The surface covered by this antibody Fv lay on Rpo11, a subunit of DNA-directed RNA polymerase from a Micrarchaeota archaeon. It comprised a helix bearing both small hydrophobic and charged side chains, the loop leading into it, and a neighbouring strand and lysine-bearing turn.

Target sequence: MDVEIKLIKKEKTELEFEIAGADPTIPELLVEKLNEAAGVEDAAYKVEHPIVGSPRIYVKVKRGDPVAAVEKAAESLGKEIGELRKSVSGMKA

Starting Fv: VH: EVQLVESGGGLVQPGGSLRLSCAASGYTYTSYFINWVRQAPGKGLEWVGDITSIIGYKNYNQNFKDRFTISRDKSKNTAYLQMNSLRAEDTAVYYCARFTFDLETGILNVYWGQGTLVTVSS VL: DIQMTQSPSSLSASVGDRVTITCRASESVDNGDDTGLNWFQQKPGKAPKLLIYSASNLESGVPSRFSGSGSGTDFTLTISSLQPEDFATYYCHQGFGGPQAFGQGTKVEIK

Here is the predicted structure of the unmutated complex.
Amino acid sequence: MDVEIKLIKKEKTELEFEIAGADPTIPELLVEKLNEAAGVEDAAYKVEHPIVGSPRIYVKVKRGDPVAAVEKAAESLGKEIGELRKSVSGMKA
Amino acid sequence: EVQLVESGGGLVQPGGSLRLSCAASGYTYTSYFINWVRQAPGKGLEWVGDITSIIGYKNYNQNFKDRFTISRDKSKNTAYLQMNSLRAEDTAVYYCARFTFDLETGILNVYWGQGTLVTVSS
Amino acid sequence: DIQMTQSPSSLSASVGDRVTITCRASESVDNGDDTGLNWFQQKPGKAPKLLIYSASNLESGVPSRFSGSGSGTDFTLTISSLQPEDFATYYCHQGFGGPQAFGQGTKVEIK
Repeated sequence: MDVEIKLIKKEKTELEFEIAGADPTIPELLVEKLNEAAGVEDAAYKVEHPIVGSPRIYVKVKRGDPVAAVEKAAESLGKEIGELRKSVSGMKA
Repeated sequence: EVQLVESGGGLVQPGGSLRLSCAASGYTYTSYFINWVRQAPGKGLEWVGDITSIIGYKNYNQNFKDRFTISRDKSKNTAYLQMNSLRAEDTAVYYCARFTFDLETGILNVYWGQGTLVTVSS
Repeated sequence: DIQMTQSPSSLSASVGDRVTITCRASESVDNGDDTGLNWFQQKPGKAPKLLIYSASNLESGVPSRFSGSGSGTDFTLTISSLQPEDFATYYCHQGFGGPQAFGQGTKVEIK
């Protein structure tokens, strides 16, 4: 599944965005990956309104471009999901 | 080894359209910024815009955002530059370039293609 | 968009001369712990080549006669002892935190 980004706000070291067309757990997993990454100062999952609001991701980096951090985290998450699919496929009796 | 190959250049009439391709080989799942940079004959480098390989985040030089669109096809590891309403001043060699910034080390890696010539002429 | 202004637009120098090229950004190009300012060399008929990244870091394989300095908005590329192979056009570039930009270029001609 391709991940598509809707930009909300971009600064030099900060990025706020929404993920379109993704499984609802993808934003949470991406935030976990971002908070593990070197060079990321903070990443958080935000919801403006719990009933009608769309979830947003905030990320701040210590260096470089926050988009680059999201790129790398998304790549890492995609690899992990792919490895999990292979493991599940191999579990058939 | 990463290699970038531009294609799709050629002769086009003013007002016409052309789509350039930038195919990367040697990797399918590396995150990077794919840049389009042009150079008119005898002139300097002019950044056109970029797109990221994984999430598709785009930036444009504001001078081109009305006429040029950048896209990518992840399955082909290829980025595209769609140019519409072409003018004589769009005549240039168009390069694609891959930029990768390592957030841990601060090292910038840059790879350039060889360029493709676009000529806009009657 | 950030605008990058190089000076001079061209220069002629002899082998062994010290050459200095300046680059000014319309606003700060610092980005956290890094500076988003890079220097590229382009020889006729070839794609550009990275020389200096993050203002002062020498790219692997680039001769030590090249050096970069500066921060914020004002930057300098120095060639300490010009060699015949340094005939080229040099561009400053900013590439972090938003739309990118190149300077207009500085053509270096060997006398």

All structures and effects on binding described here were computed, not measured. HC and LC mark the binder's heavy and light chains, target residues carry no chain prefix, and numbering is sequential along each chain.

At the start, the first two HC loops met the target helix between V67 and E75, the third reached R63, and the LC loops spanned K10, K12 and K62 to G64. Each mutant was built on the best design so far, called the baseline, and compared with it.

HC F101D was predicted to stabilize the complex with the target. In CDR-H3, the phenylalanine had rested against R63 and G64, whereas the aspartate formed a salt bridge with R63. Pairing the arginine's charge probably helped, as may a new backbone hydrogen bond between HC S53 and E71. This mutant became the baseline.

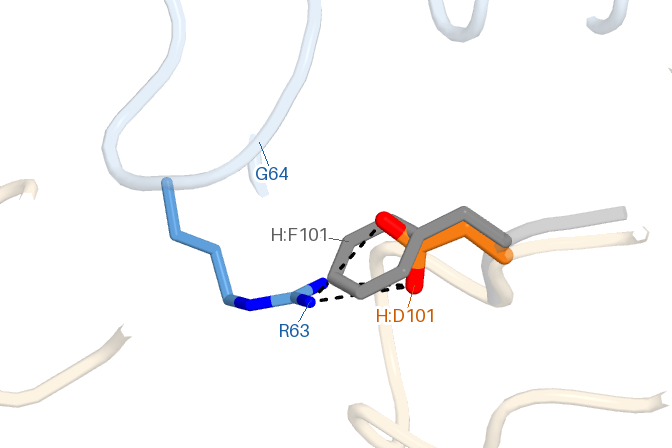
HC F101D is shown beside R63 and G64, with the old side chain gray, the new one orange and target residues blue. Throughout, dashed lines are the polar contacts of just the one model drawn; some don't hold up in repeat predictions, and the text doesn't count them.

Binding-wise, HC S53G + HC Y57N + HC D101W + LC G97L was modelled as severely impaired. No reliable pose emerged. The replacements removed the HC D101 salt bridge, a serine hydroxyl bonded to E71 and a ring lying on V67, and added bulk near K10, but none could be singled out.

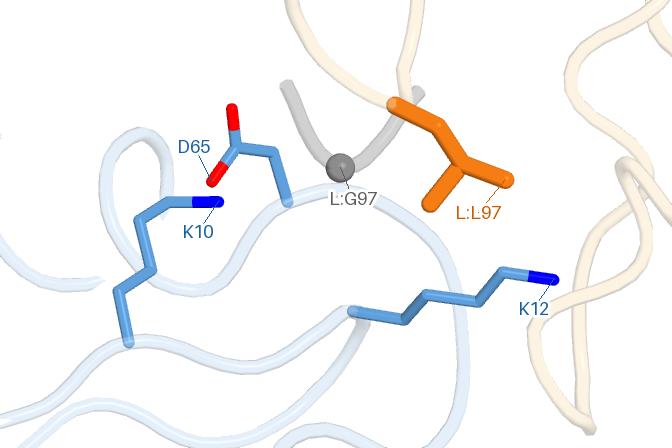
LC G97L is overlaid on the earlier pose near K10, K12 and D65.

The LC G97D mutant showed poorer predicted binding. This CDR-L3 glycine had made a backbone hydrogen bond to K10; the aspartate leaned on K12 instead, and the HC D101 salt bridge disappeared. Nearby lysines apparently did not make an acid worth the loss of glycine's compactness.

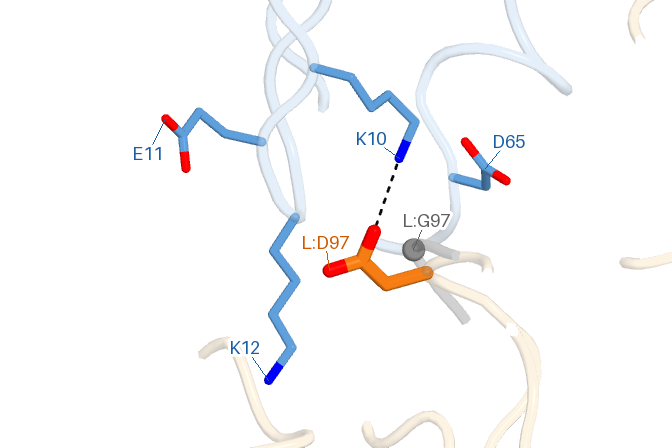
LC G97D is shown with K10, E11, K12 and D65.

HC T30G + HC Y32F + HC I54L + HC D101E strongly destabilized the modelled complex. HC G30 lost the backbone hydrogen bond to E75, HC L54 no longer lay against A74, and HC E101 failed to bridge to R63. Even chemically conservative replacements thus came with lost contacts, though their separate costs were unknown.

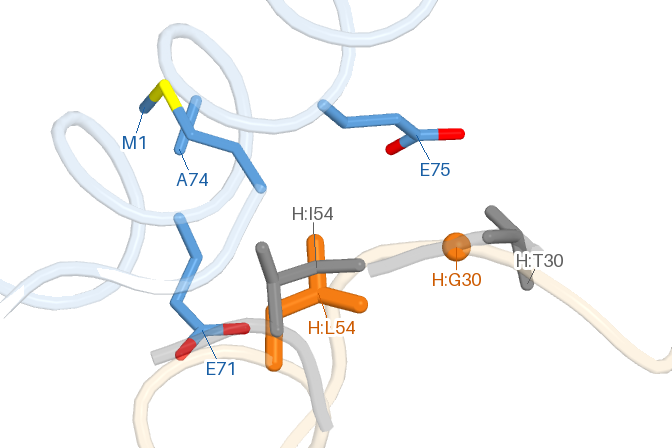
HC I54L and HC T30G are shown with M1, E71, A74 and E75.

For LC G36Y, computed binding was impaired. The CDR-L1 glycine had made no lasting contact, while the tyrosine lay against G64 and hydrogen-bonded to its backbone. However, the bridge from HC D101 to R63 was lost, which may have outweighed the local gain.

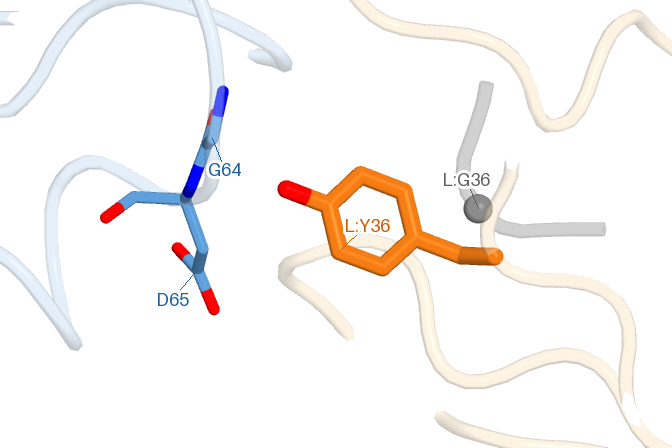
LC G36Y is shown beside G64 and D65.

The HC S31M + HC F33G + LC N31K + LC G98E mutant showed much poorer predicted binding. It could not be placed with confidence. In the baseline, HC S31 had hydrogen-bonded to E75, HC F33 had covered V67 and A68, and LC N31 had touched T13 and R63. Removing the ring or putting lysine beside arginine could each have hurt.

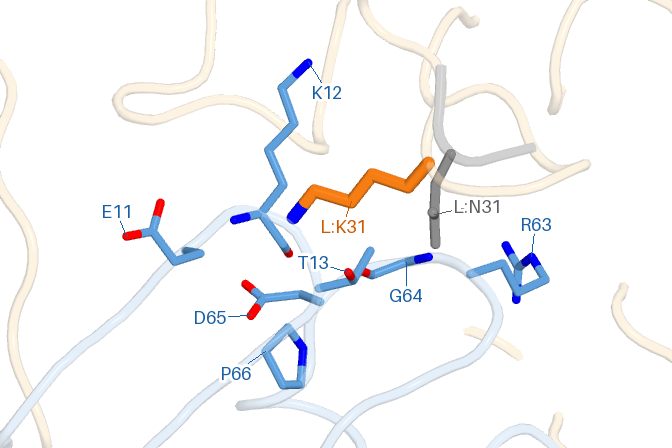
LC N31K is overlaid on the earlier pose near K12, T13, R63 and G64.

HC I54E + LC V29W + LC D34Q + LC G98Y was predicted to destabilize the complex greatly. Its binding geometry was unresolved. The set changed a hydrophobic contact with the helix, neutralized a salt-bridge partner of R63, and put large rings at two positions that had only grazed the target, so the cause remained ambiguous.

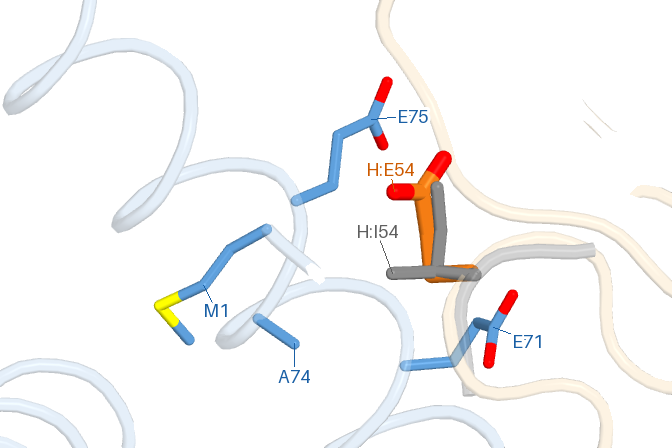
HC I54E is overlaid on the earlier pose near E71, A74 and E75.

Binding-wise, HC S31Y + HC G56N + HC L103F + HC E104D was computed to be improved. In CDR-H3, HC L103 had covered only A68 and A69; phenylalanine also reached G39, V40 and V61 and made a backbone hydrogen bond to R63. HC D104 traded contact with A38 for a salt bridge to K72. In CDR-H1, HC Y31 lay along E71, K72 and E75, while HC N56 stayed peripheral.

Broader packing and the new charge pair plausibly outweighed the loss of the R63 salt bridges from HC D101 and LC D34, and the approach of HC D101 to the like-charged D65. All four replacements were carried forward.

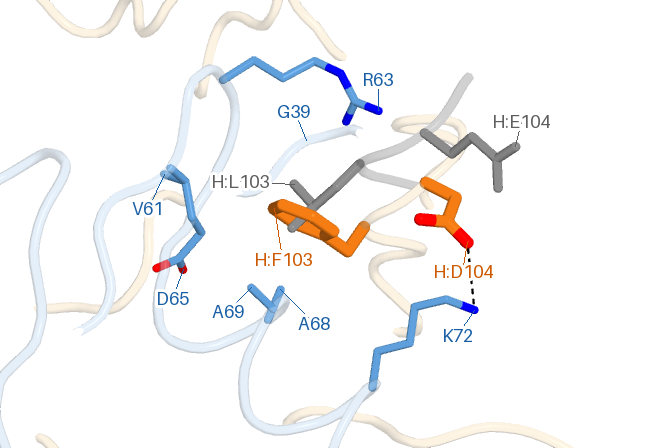
HC L103F and HC E104D are shown with G39, V61, R63, A68, A69 and K72.

The HC T52Y mutant showed far poorer predicted binding. The CDR-H2 threonine had sat against E71 and hydrogen-bonded to it. Tyrosine gave no dependable pose, suggesting that its ring was too large to put a hydroxyl in the same place.

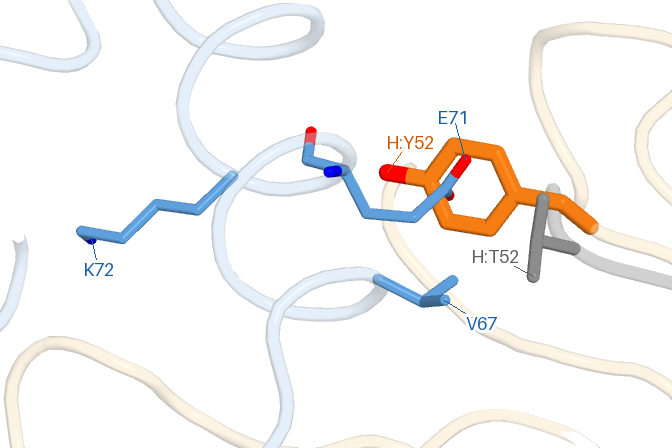
HC T52Y is overlaid on the earlier pose near V67, E71 and K72.

LC D33W sharply destabilized the modelled complex. The CDR-L1 aspartate had only brushed R63, and the mutant's placement was uncertain, so direct contacts did not explain the size of the loss. A small acid may simply have suited this basic loop better than a bulky indole.

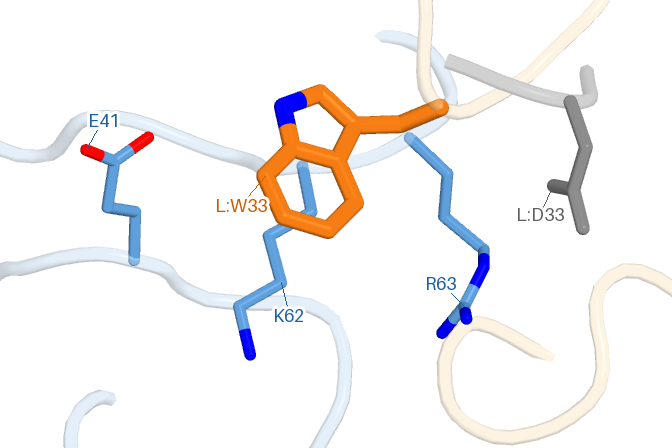
LC D33W is shown with E41, K62 and R63.

For HC I55V + HC F103L + LC D33L + LC F96D, predicted binding was heavily impaired. HC L103 retreated to A68 and A69, giving up G39, V40 and V61, and LC D96 lost the ring's packing against G64 and D65. HC V55 and LC L33 gained backbone hydrogen bonds to I5 and K62, respectively, but these apparently did not compensate.

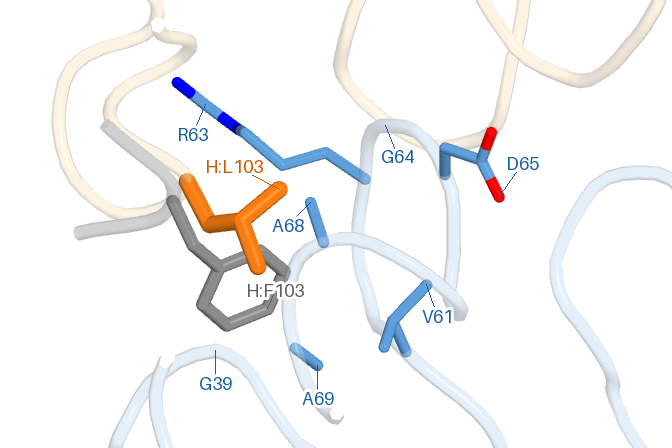
HC F103L is shown with G39, V61, R63, A68 and A69.

The HC F103H mutant showed poorer computed binding. Histidine kept contact with G39, V61 and A69 and added a hydrogen bond to the R63 backbone, but lost V40 and A68. This single replacement suggested that the largely nonpolar patch preferred a larger, more hydrophobic ring.

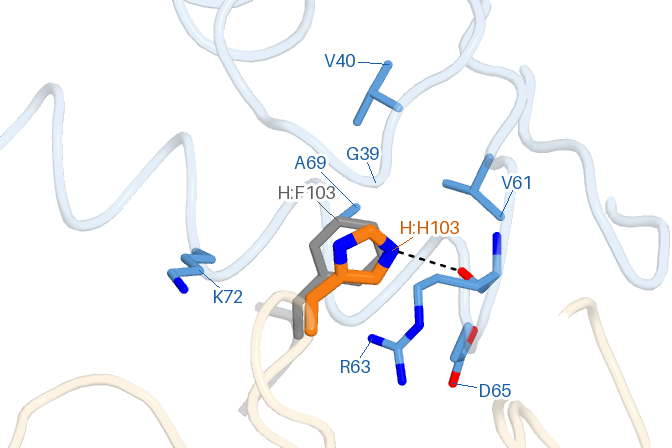
HC F103H is shown with G39, V40, V61, R63 and A69.

LC F96S left the predicted stability of the complex about unchanged. Serine gave up the CDR-L3 ring's contacts with G64 and D65, while LC N31 shifted from R63 toward K12 and hydrogen-bonded to its backbone. Gains and losses may have cancelled, and the baseline kept its phenylalanine.

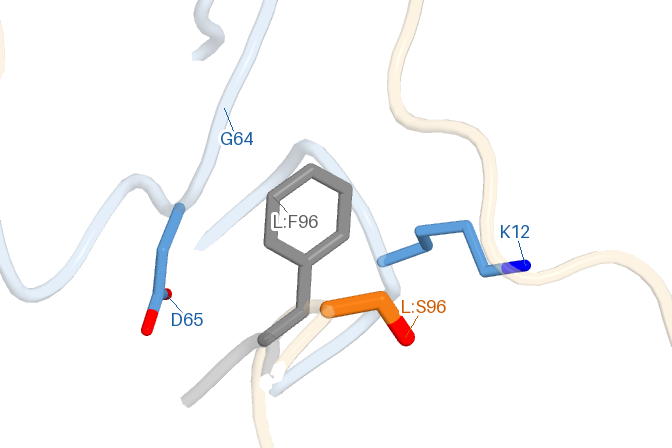
LC F96S is shown with K12, G64 and D65.

Binding-wise, LC N31D was modelled as impaired. The CDR-L1 asparagine had nestled against T13 and R63 and bonded to the G64 backbone through both its main chain and its side chain. Aspartate held no stable contact, perhaps because its carboxylate, though similar in shape, cannot donate a hydrogen bond as an amide can.

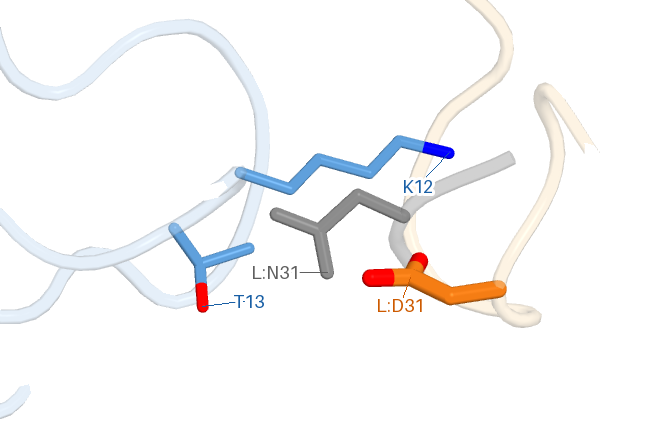
LC N31D is shown near K12 and T13, with the old binder overlaid on the new pose.

The HC T52Y + HC D102Y + LC G32W + LC G95Y mutant showed much poorer predicted binding. No trustworthy pose was found. Three of the rings replaced residues that had only skimmed the target, but HC T52Y had already been very damaging alone, so the other positions could not be judged.

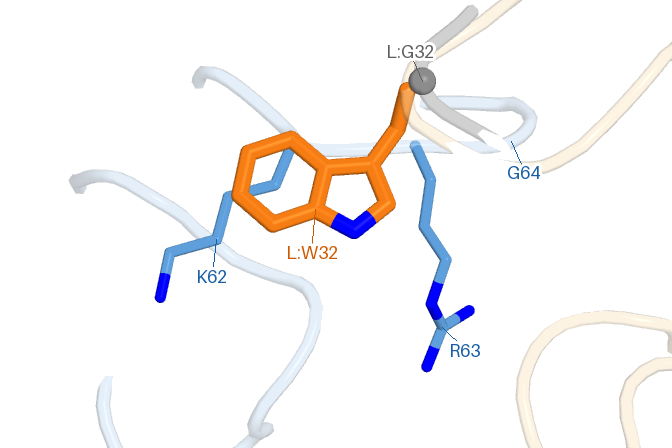
LC G32W is overlaid on the earlier pose near K62, R63 and G64.

LC D34G was computed to destabilize the complex. The aspartate's contact with G64 vanished, and so did those of LC D30 with K12 and LC N31 with T13. Glycine may have loosened CDR-L1 as a whole, besides removing a negative charge near R63.

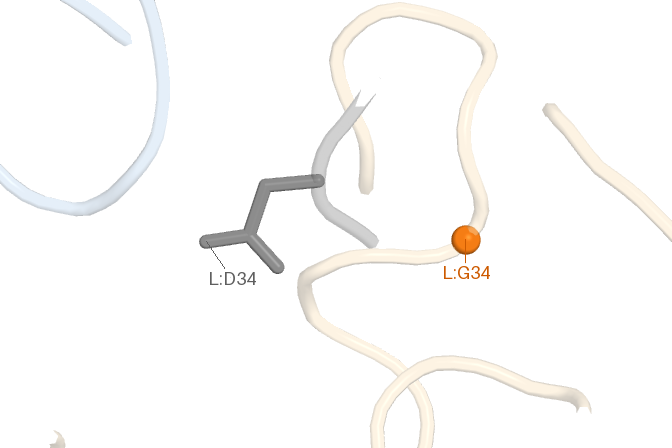
LC D34G is shown with the old binder overlaid on the new pose and no target residue close enough to draw.

For LC G97K, predicted binding was severely impaired. In this baseline the glycine had made a backbone hydrogen bond to D65; with lysine, no clear pose formed. Repulsion from K10 and K12 was possible, but since aspartate had also hurt, limited room or a need for glycine's flexibility explained the position better.

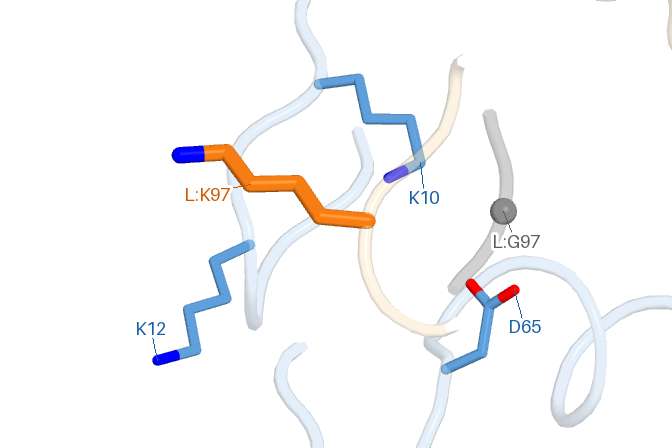
LC G97K is overlaid on the earlier pose near K10, K12 and D65.

The HC I54E mutant showed better predicted binding. In CDR-H2, glutamate kept the backbone hydrogen bond to E71 and the packing against E71 and E75, but lost A74 and brought its charge close to that of E75. HC T30 gained a hydrogen bond to E75, which may have helped, though the contacts did not fully explain the result. The replacement was kept. Its earlier appearance in a poor combination had been no guide to its effect alone on this baseline.

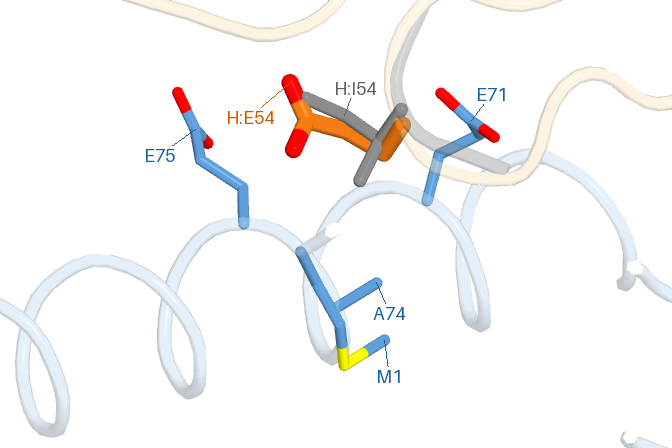
HC I54E is shown with M1, E71, A74 and E75.

The best design overall was therefore HC S31Y + HC I54E + HC G56N + HC F101D + HC L103F + HC E104D, with the LC unchanged. It was predicted to bind far better than the starting Fv, and its interface was modelled with moderate confidence.

Final Fv: VH: EVQLVESGGGLVQPGGSLRLSCAASGYTYTYYFINWVRQAPGKGLEWVGDITSEINYKNYNQNFKDRFTISRDKSKNTAYLQMNSLRAEDTAVYYCARFTDDFDTGILNVYWGQGTLVTVSS VL: DIQMTQSPSSLSASVGDRVTITCRASESVDNGDDTGLNWFQQKPGKAPKLLIYSASNLESGVPSRFSGSGSGTDFTLTISSLQPEDFATYYCHQGFGGPQAFGQGTKVEIK

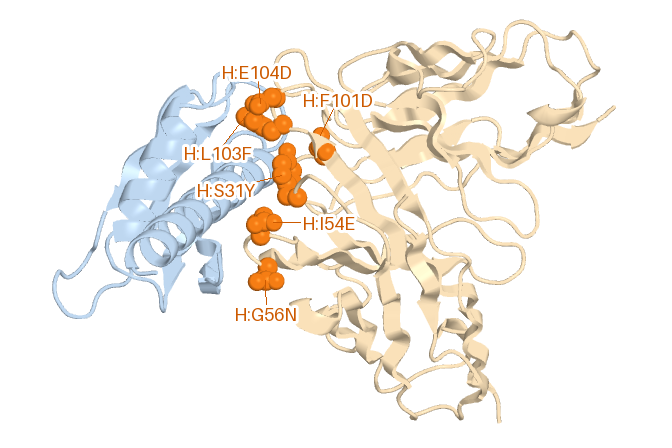
The whole final complex is shown with the target pale blue, the binder pale orange and the side chains that differ from the start as orange spheres.

Taken together, the predictions favored a hydrophobic aromatic ring at HC 103, where phenylalanine covered G39, V40, V61, A68 and A69. Short acids flanked it: HC D102 and HC D104 paired with K72, and aspartate outperformed phenylalanine at HC 101, although its bridge to R63 did not persist. Along the helix, the favored design held E71 with the small hydroxyl side chains of HC T52 and HC S53, and laid the rings of HC Y31, HC F33 and HC Y57 over the adjoining surface, though these rings were never tested singly. Glutamate was preferred to isoleucine at HC 54 despite its acidic neighbours on the target.

On the LC side, the predictions favored an amide at LC 31 for the G64 backbone, aspartates at LC 33 and LC 34, which both bridged to R63 in the final model, and glycine at LC 97. LC 96 tolerated serine. They disfavored large rings at HC 52, LC 33 and LC 36, either charge at LC 97, and a smaller or more polar side chain at HC 103.